# Antibody Fv variants against the Lj965 prophage protein

Target, Lj965 prophage protein: MMLRTNKSIAISGRSMVEDKQVATFNANIYEANASGGSDNINMIITDRDLYDKNKSAVRKDLQDFQAKVWSAQDEVMAENDEKTSES

Starting Fv, numbered sequentially along each chain: VH: QVQLVESGGGVVRPGRSLRLSCAASGFDFDFSNMNWVRQAPGKGLEWVAYINLLGNVKYYRDSVKGRFTISRDDSKNTLYLQMNSLRTEDTAVYYCARGHADTDKDTGQNVWTFVWGLGTTVTVSS VL: DIVMTQSPLSLSVTPGEPASISCRSSQSLLDPNGNNRLDWYLQKPGHSPQLLIYLASKRASGVPDRFSGSGSGTEYTLKISRVEAEDVGVYYCMQHLQAPLTFGQGTKLEIK

Predicted complex (target, then binder):
């Protein structure tokens, strides 16, 4: 007997430079999260001047945000069962 | 101005390969999620593949999975689609499309929209 | 897959008259943040598709205000209050809630 579930998660994050918000990130995770145009990760620049001066730091925050999204996605996929892994 | 120009289309027999390129200009390509969308003759639009802004998340339509590979070269502002084991049903105009993440002024939320390229024609016939 | 169904599949309209195109999805397009993840595109003859309406009801930059979008959940409508000759083409709805990204069949608009 196997419990099957269908889960979706919205995850948000912020990139900060010296306590000022420079960008926000968000992602929506679905069981079949394999779409172009799907919001796996999107970035909003909330302070363009600070972003332009700190691009590399913001990109690092984006990479860290992606790691959080992958961790959450792994949880959703594990709950979805042992369906065939993608190769 | 934003431009997306596809190239690499042609006429090939089934089982052969083609590599499509999409030259991007007028925007920050390395902060853009990118897509391929195709349109068979006389038919509607069909999404094909997606690659995220970091280049490390890729998605494919089931019918092309295992045969097509999307990739990007941010240093050249170029998106690619490697198409192997082509079939007659892959015949279409292929469009490069930028997913655009911007802030909706009224809601403060991301706006996901496409900016479309000009298209390149792939014909797979025996 | 989320199935998108447009009606009508073709329209023939006298200039100056209104037009209405509907789009239905096989499941709700409402995302966790409250957005309806549906866009409308126009593909003019010989051109690539162009965005008209995003998030069901918001006009894209440069789109005339005679175009309006409405709807939520599973039912959406694109309206043109006064059709002009330049509006000829094929209109598509597209959902971007989840993979695979899917389009309606298209509605061809012609001038009588």
């Amino acid at each position: 007997m196997m419990l099957r579930t269908n889960k979706s998660i919205a995850i948000s994050g912020r990139s900060m430079v010296e306590d000022k918000q420079v960008a926000t990130f968000n992602a929506n995770i679905y069981e079949a999260n394999a779409s172009g145009g799907s919001d796996n990760i999107n970035m909003i620049i909330t302070d363009r001047d600070l972003y332009d001066k700190n691009k590399s730091a913001v990109r690092k925050d984006l990479q860290d945000f992606q790691a959080k999204v992958w961790s959450a996605q792994d949880e959703v996929m594990a709950e979805n069962d042992e369906k065939t892994s993608e190769s | 101005q934003v431009q997306l120009v596809e190239s690499g289309g042609g006429v090939v027999r089934p089982g052969r390969s083609l590599r499509l390129s999409c030259a991007a200009s007028g925007f920050d390509f390395d902060f853009s999620n990118m897509n391929w969308v195709r349109q068979a003759p006389g038919k509607g639009l069909e999404w094909v593949a997606y690659i995220n802004l970091l280049g490390n998340v890729k998605y494919y339509r089931d019918s092309v999975k295992g045969r097509f590979t999307i990739s990007r070269d941010d240093s050249k502002n170029t998106l690619y689609l490697q198409m192997n084991s082509l079939r007659t049903e892959d015949t279409a105009v292929y469009y490069c499309a930028r997913g655009h993440a911007d802030t909706d002024k009224d809601t403060g939320q991301n706006v996901w929209t496409f900016v479309w390229g000009l298209g390149t024609t792939v014909t797979v016939s025996s | 897959d989320i199935v998108m169904t447009q009606s009508p599949l073709s329209l023939s309209v006298t200039p100056g008259e209104p037009a209405s195109i509907s789009c239905r999805s096989s499941q709700s397009l409402l995302d966790p943040n409250g957005n309806n993840r549906l866009d409308w595109y126009l593909q003019k003859p010989g051109h690539s598709p162009q965005l008209l309406i995003y998030l069901a009801s918001k006009r894209a930059s440069g789109v005339p205000d005679r175009f309006s979008g409405s709807g939520s959940g599973t039912e959406y409508t694109l309206k043109i209050s006064r059709v002009e000759a330049e509006d000829v083409g094929v209109y598509y709805c597209m959902q971007h809630l989840q993979a695979p990204l899917t389009f309606g069949q298209g509605t061809k608009l012609e001038i009588k």

All structures were computer-generated, and the effects on binding were predicted from them rather than measured.

## CDR-H3 and CDR-H2

The first candidate carried VH N110I in CDR-H3, where Asn110 had hydrogen-bonded to target Asn26 and rested against target Ile44. The resulting Fv was predicted to be a looser binder than the start, which was retained. It could not be placed reliably on the target, so the cause was uncertain, although an isoleucine side chain cannot form that hydrogen bond.

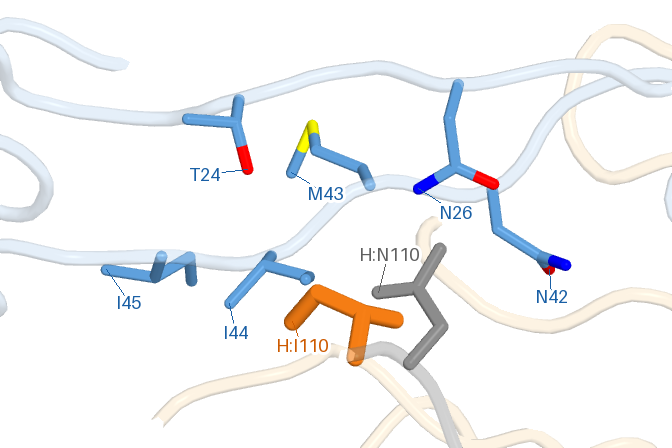
VH N110I laid onto the earlier design's pose near target Asn26 and Ile44, with the old side chain gray, the new one orange and target residues blue. Dashes in these pictures mark polar contacts in a single prediction; the text follows the consensus of the predictions, so the two can differ.

VH A101G removed the CDR-H3 methyl group that lay against target Asn42. Given this edit, predicted binding dropped, and alanine stayed. No dependable bound structure emerged, but glycine may have both given up a small contact and loosened the loop.

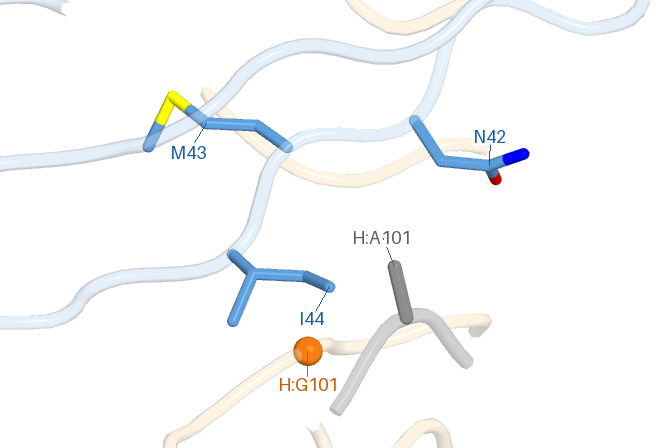
VH A101G with target Asn42, Met43 and Ile44.

In CDR-H2, VH Y59F took the hydroxyl off a tyrosine that touched target loop residue Ser35. Following the edit, the complex showed impaired binding in the prediction, and the start remained the best design so far. The variant's placement was uncertain. Since the ring was preserved, the hydroxyl probably mattered, perhaps as a polar partner for that loop.

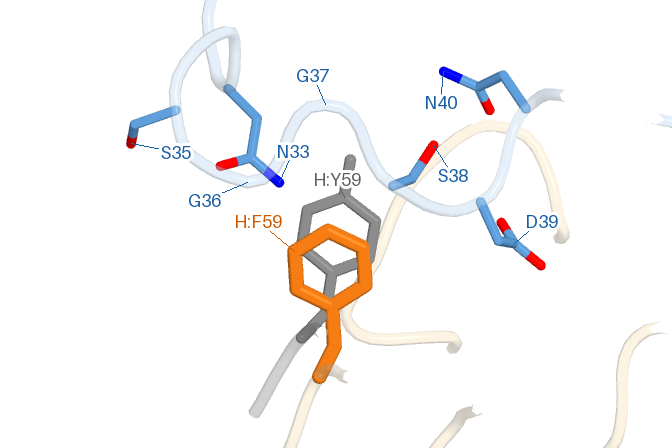
VH Y59F beside the target stretch from Ser35 to Asn40.

VH D102F replaced a CDR-H3 aspartate that had no consistent target contact. The predicted interaction benefited greatly, and this candidate became the best design so far. Phe102 only grazed target Ile44, too little to explain so large a gain. Removing a charge near a hydrophobic side chain, or altering the loop's shape, may have contributed.

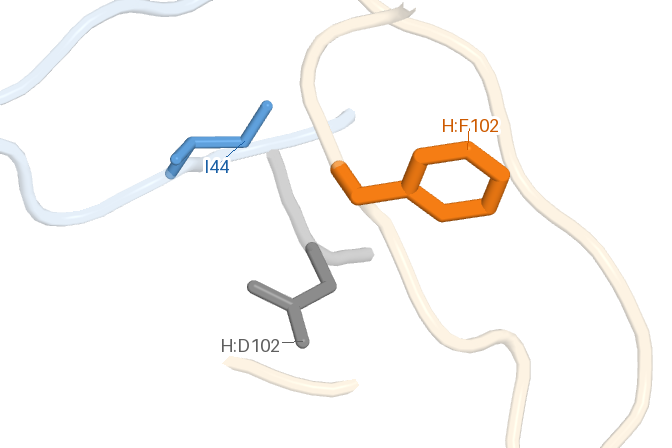
VH D102F with target Ile44.

## CDR-H2 and CDR-H1 around target Met43

The Phe102 design was changed by VH L53I, L54Y and Y59N, all in CDR-H2. Leu53 had contacted target Ile41, Met43 and Leu62, while Leu54 lay on the target helix at Leu62, Gln63 and Gln66. Tyr59 had covered target Gly36 and Gly37, hydrogen-bonding to the latter's backbone. What followed for predicted binding was severe impairment, and the edits were dropped. With three changes and no trustworthy placement, no single edit could be blamed. Reshaping both leucines and losing the ring at VH position 59 plausibly disturbed the fit to both helix and loop.

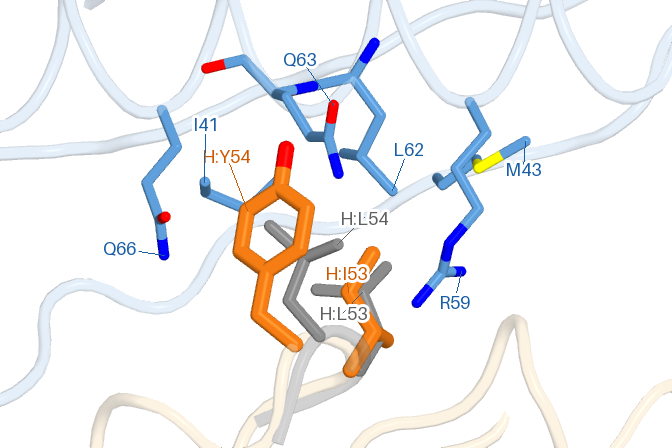
VH L54Y and L53I laid onto the earlier design's pose, with target Ile41, Met43, Leu62, Gln63 and Gln66.

VH F31I was evaluated next, at a CDR-H1 position whose ring had touched target Met43, Ile45 and Tyr51. The result was a tighter predicted binder than the best design so far, and the edit was carried forward. Ile31 kept the contacts with Met43 and Ile45 but did not reach Tyr51. Nearby, VH Leu53 left target Met43, and the hydrogen bond to target Gln66 passed from VH Asn56 to VH Asn52. A smaller hydrophobic side chain seemed to fit this strand surface more comfortably.

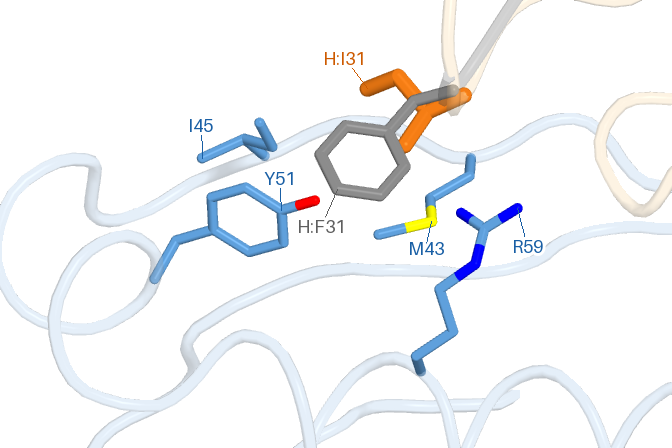
VH F31I with target Met43, Ile45, Tyr51 and Arg59.

## CDR-H3 and CDR-L1 on the target strands

One candidate combined VH A101T and T103I with VL N33R. VH Ala101 had sat against target Asn42, VH Thr103 had brushed target Ile44, and VL Asn33 had hydrogen-bonded to target Asn28. Given these edits, computed binding stayed about level, and none was kept.

Both new VH residues packed against target Ile44, with Thr101 still on target Asn42. VL Arg33 reached target Ala10 and hydrogen-bonded to target Ser12, Asn26, Asn28 and the Ile11 backbone. Elsewhere, VL Arg37 gained a salt bridge to target Asp39, while VH Tyr50 lost its hydrogen bond to target Asn40. The cost of ordering an arginine and stripping water from polar groups may have cancelled the added contacts.

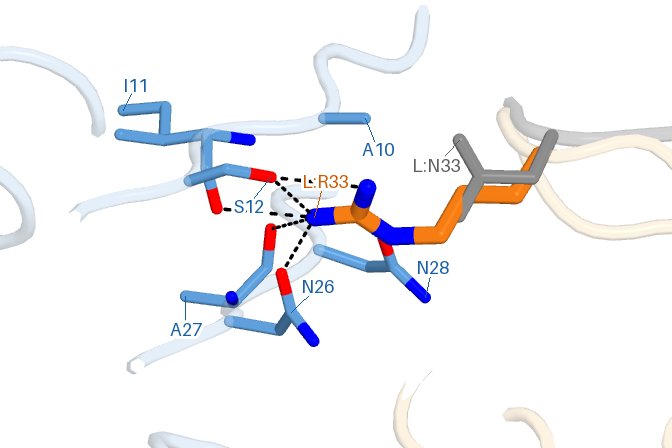
VL N33R with target Ala10, Ile11, Ser12, Asn26 and Asn28.

VH H100R and A101F were tried together with VL D31N. VH His100 had lacked a stable target partner, VH Ala101 had touched target Asn42, and VL Asp31 had leaned on target Tyr30. Following the edits, the complex showed impaired predicted binding, and the candidate was set aside. VH Arg100 found no partner either, and VH Phe101 spread across target Asn26, Asn42 and Ile44. VL Asn31 only skimmed target Tyr30, which also lost contact with VL Leu97, and VH Asn110 came off target Asn26. The bulky ring may have displaced its neighbours, though the charge changes could also have been responsible.

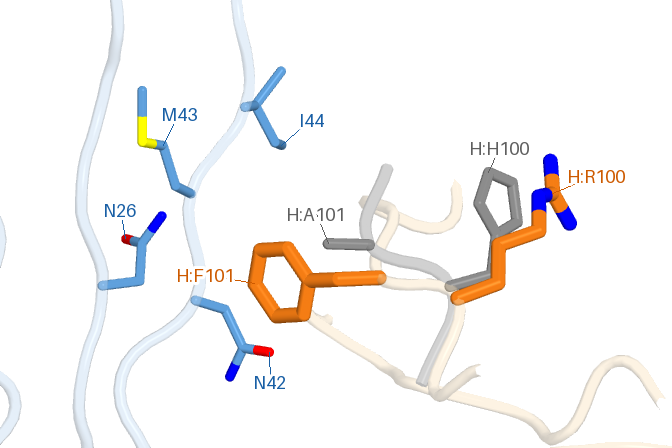
VH A101F and H100R with target Asn26, Asn42, Met43 and Ile44.

VH W112Q exchanged the CDR-H3 tryptophan that rested on target Asn42. The modelled interaction was essentially unaffected, and tryptophan stayed. Gln112 made only glancing contact with target Ile41 and Asn42, suggesting that the large ring contributed little net binding.

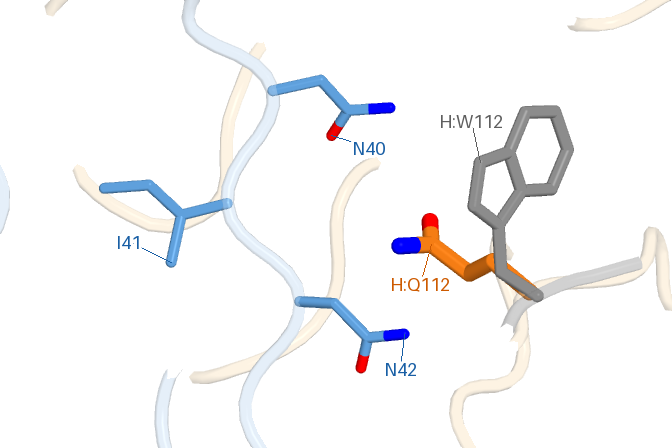
VH W112Q with target Asn40, Ile41 and Asn42.

## CDR-H2 against the target helix

The Fv was changed by VH N52F, L53V and L54H. Asn52 had hydrogen-bonded to target Gln66. Leu53 had touched target Ile41 and Leu62, with a backbone hydrogen bond to target Arg59, and Leu54 had covered target Leu62, Gln63 and Gln66. What followed was a large loss of predicted binding, so the edits were discarded.

Phe52 settled against target Asp39 and Ile41, Val53 scarcely reached target Gln66, and His54 kept only target Gln63. VH Tyr50 also lost its hold on target Asn40. Neither leucine replacement contacted target Leu62, so lost hydrophobic packing was a likely cause, although no edit was tested alone.

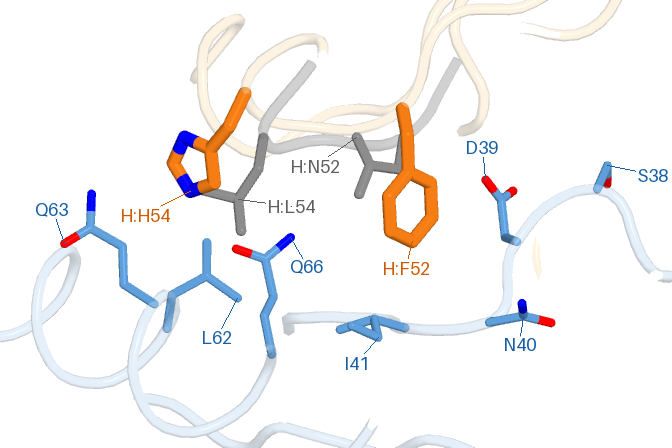
VH L54H and N52F with target Asp39, Ile41, Leu62, Gln63 and Gln66.

## CDR-L3 and the VH loops

VL A99S added a hydroxyl to a CDR-L3 alanine lying against target Gly37. The resulting Fv was predicted to bind about as tightly as the best design so far, and the edit was not adopted. Ser99 lightly touched target Gly36 and Ser38, and its hydroxyl apparently found no useful partner.

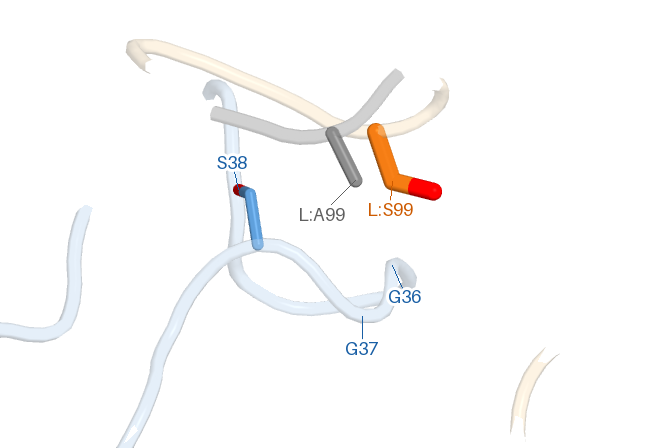
VL A99S with target Gly36, Gly37 and Ser38.

VH N110P came together with VL Q98S and P100R. In the best design so far, VH Asn110 hydrogen-bonded to target Thr24 and touched target Asn26 and Ile44. VL Gln98 contacted target Ala32, and VL Pro100 had no regular contact. Given the three edits, predicted binding rose, and all were carried forward.

VH Pro110 rested on target Asn26, VL Ser98 grazed target Gly37, and VL Arg100 had no steady partner. VL Asn33 also lost its hydrogen bond to target Asn28. These contacts did not explain the gain. Proline may have stiffened CDR-H3 in a suitable shape, but its effect was not separated from the VL edits.

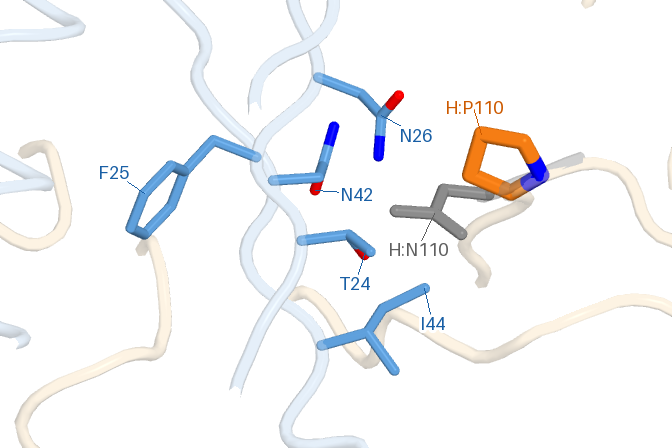
VH N110P with target Thr24, Asn26, Asn42 and Ile44.

VH I31N put an amide in place of the CDR-H1 isoleucine that lay on target Met43 and Ile45. Following the edit, the complex showed weaker computed binding, and Ile31 was retained. Asn31 touched both residues and added a hydrogen bond to the Met43 backbone, while VH Asp30 gained a salt bridge to target Lys55. These bonds presumably did not repay the cost of placing a polar group on a hydrophobic patch.

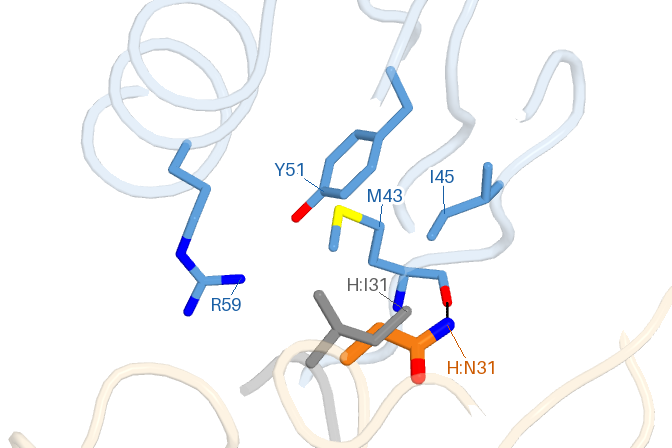
VH I31N with target Met43, Ile45, Tyr51 and Arg59.

VL R100H replaced the CDR-L3 arginine, which had made no lasting target contact. The predicted interaction was largely unaffected, and arginine stayed. His100 did reach target Ser35, but that small loop contact seemed to be worth little.

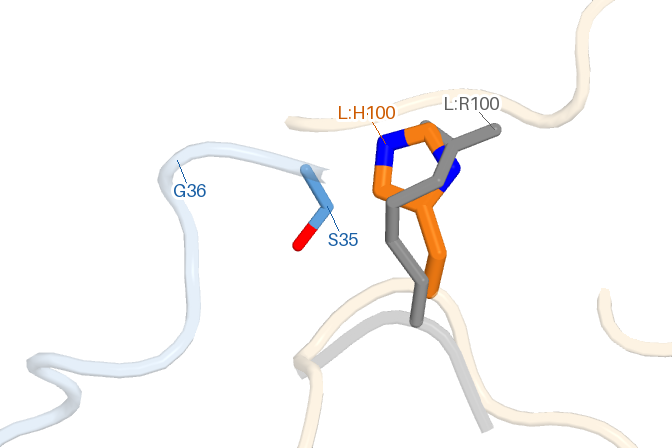
VL R100H with target Ser35 and Gly36.

The Fv was changed by VH V57I, P110Q and W112E, at residues that had touched target Asp39, Asn26 and Asn42, respectively. No net effect on predicted binding followed, and the edits were not kept. Ile57 added a contact with target Trp70. Gln110 hydrogen-bonded to target Thr24 and Asn26 and reached target Asn42 and Ile44, while Glu112 stayed on Asn42 and hydrogen-bonded to target Asn40. The new bonds may have done little more than replace bonds to water, or gains and losses may have offset each other.

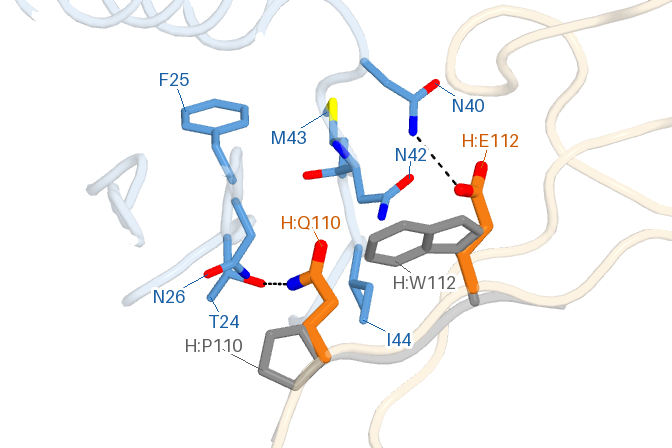
VH P110Q and W112E with target Thr24, Asn26, Asn40, Asn42 and Ile44.

## The whole interface

The best design overall carried VH F31I, D102F and N110P with VL Q98S and P100R. It was predicted to bind far better than the start, and its interface was modelled with confidence.

Its sequence: VH: QVQLVESGGGVVRPGRSLRLSCAASGFDFDISNMNWVRQAPGKGLEWVAYINLLGNVKYYRDSVKGRFTISRDDSKNTLYLQMNSLRTEDTAVYYCARGHAFTDKDTGQPVWTFVWGLGTTVTVSS VL: DIVMTQSPLSLSVTPGEPASISCRSSQSLLDPNGNNRLDWYLQKPGHSPQLLIYLASKRASGVPDRFSGSGSGTEYTLKISRVEAEDVGVYYCMQHLSARLTFGQGTKLEIK

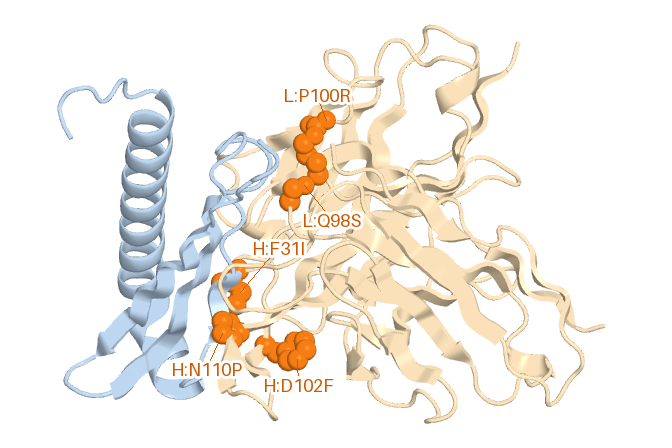
The whole final complex, with the target pale blue, the Fv pale orange and side chains that differ from the start as orange spheres.

The predictions favored aliphatic side chains on the target's hydrophobic patches. At VH position 31, facing target Met43 and Ile45, isoleucine ranked above both phenylalanine and asparagine. VH Leu53 and Leu54 covered target Leu62, and both candidates that replaced them, alongside other edits, fared far worse. Around these patches, VH Asp28 and Asp74 formed salt bridges to target Arg48 and Arg59, VH Asn33 and Tyr50 hydrogen-bonded to target Asn40, and VL Pro32 and Leu97 met target Tyr30, though none of these was varied.

The predictions also favored tyrosine at VH position 59, which hydrogen-bonded to target Asp39 in the final model, and a small side chain at VH position 101 against target Asn42. Phenylalanine was strongly preferred to aspartate at VH position 102 despite little direct contact. Proline at VH position 110 did well together with the two VL edits, while VH position 112 and VL positions 99 and 100 tolerated the changes tried.

The predictions argued against reshaping the CDR-H2 leucine pair, isoleucine at VH position 110, and glycine or possibly a bulky ring at VH position 101. Extra hydrogen bonds and contacts were not in themselves a sign of tighter predicted binding.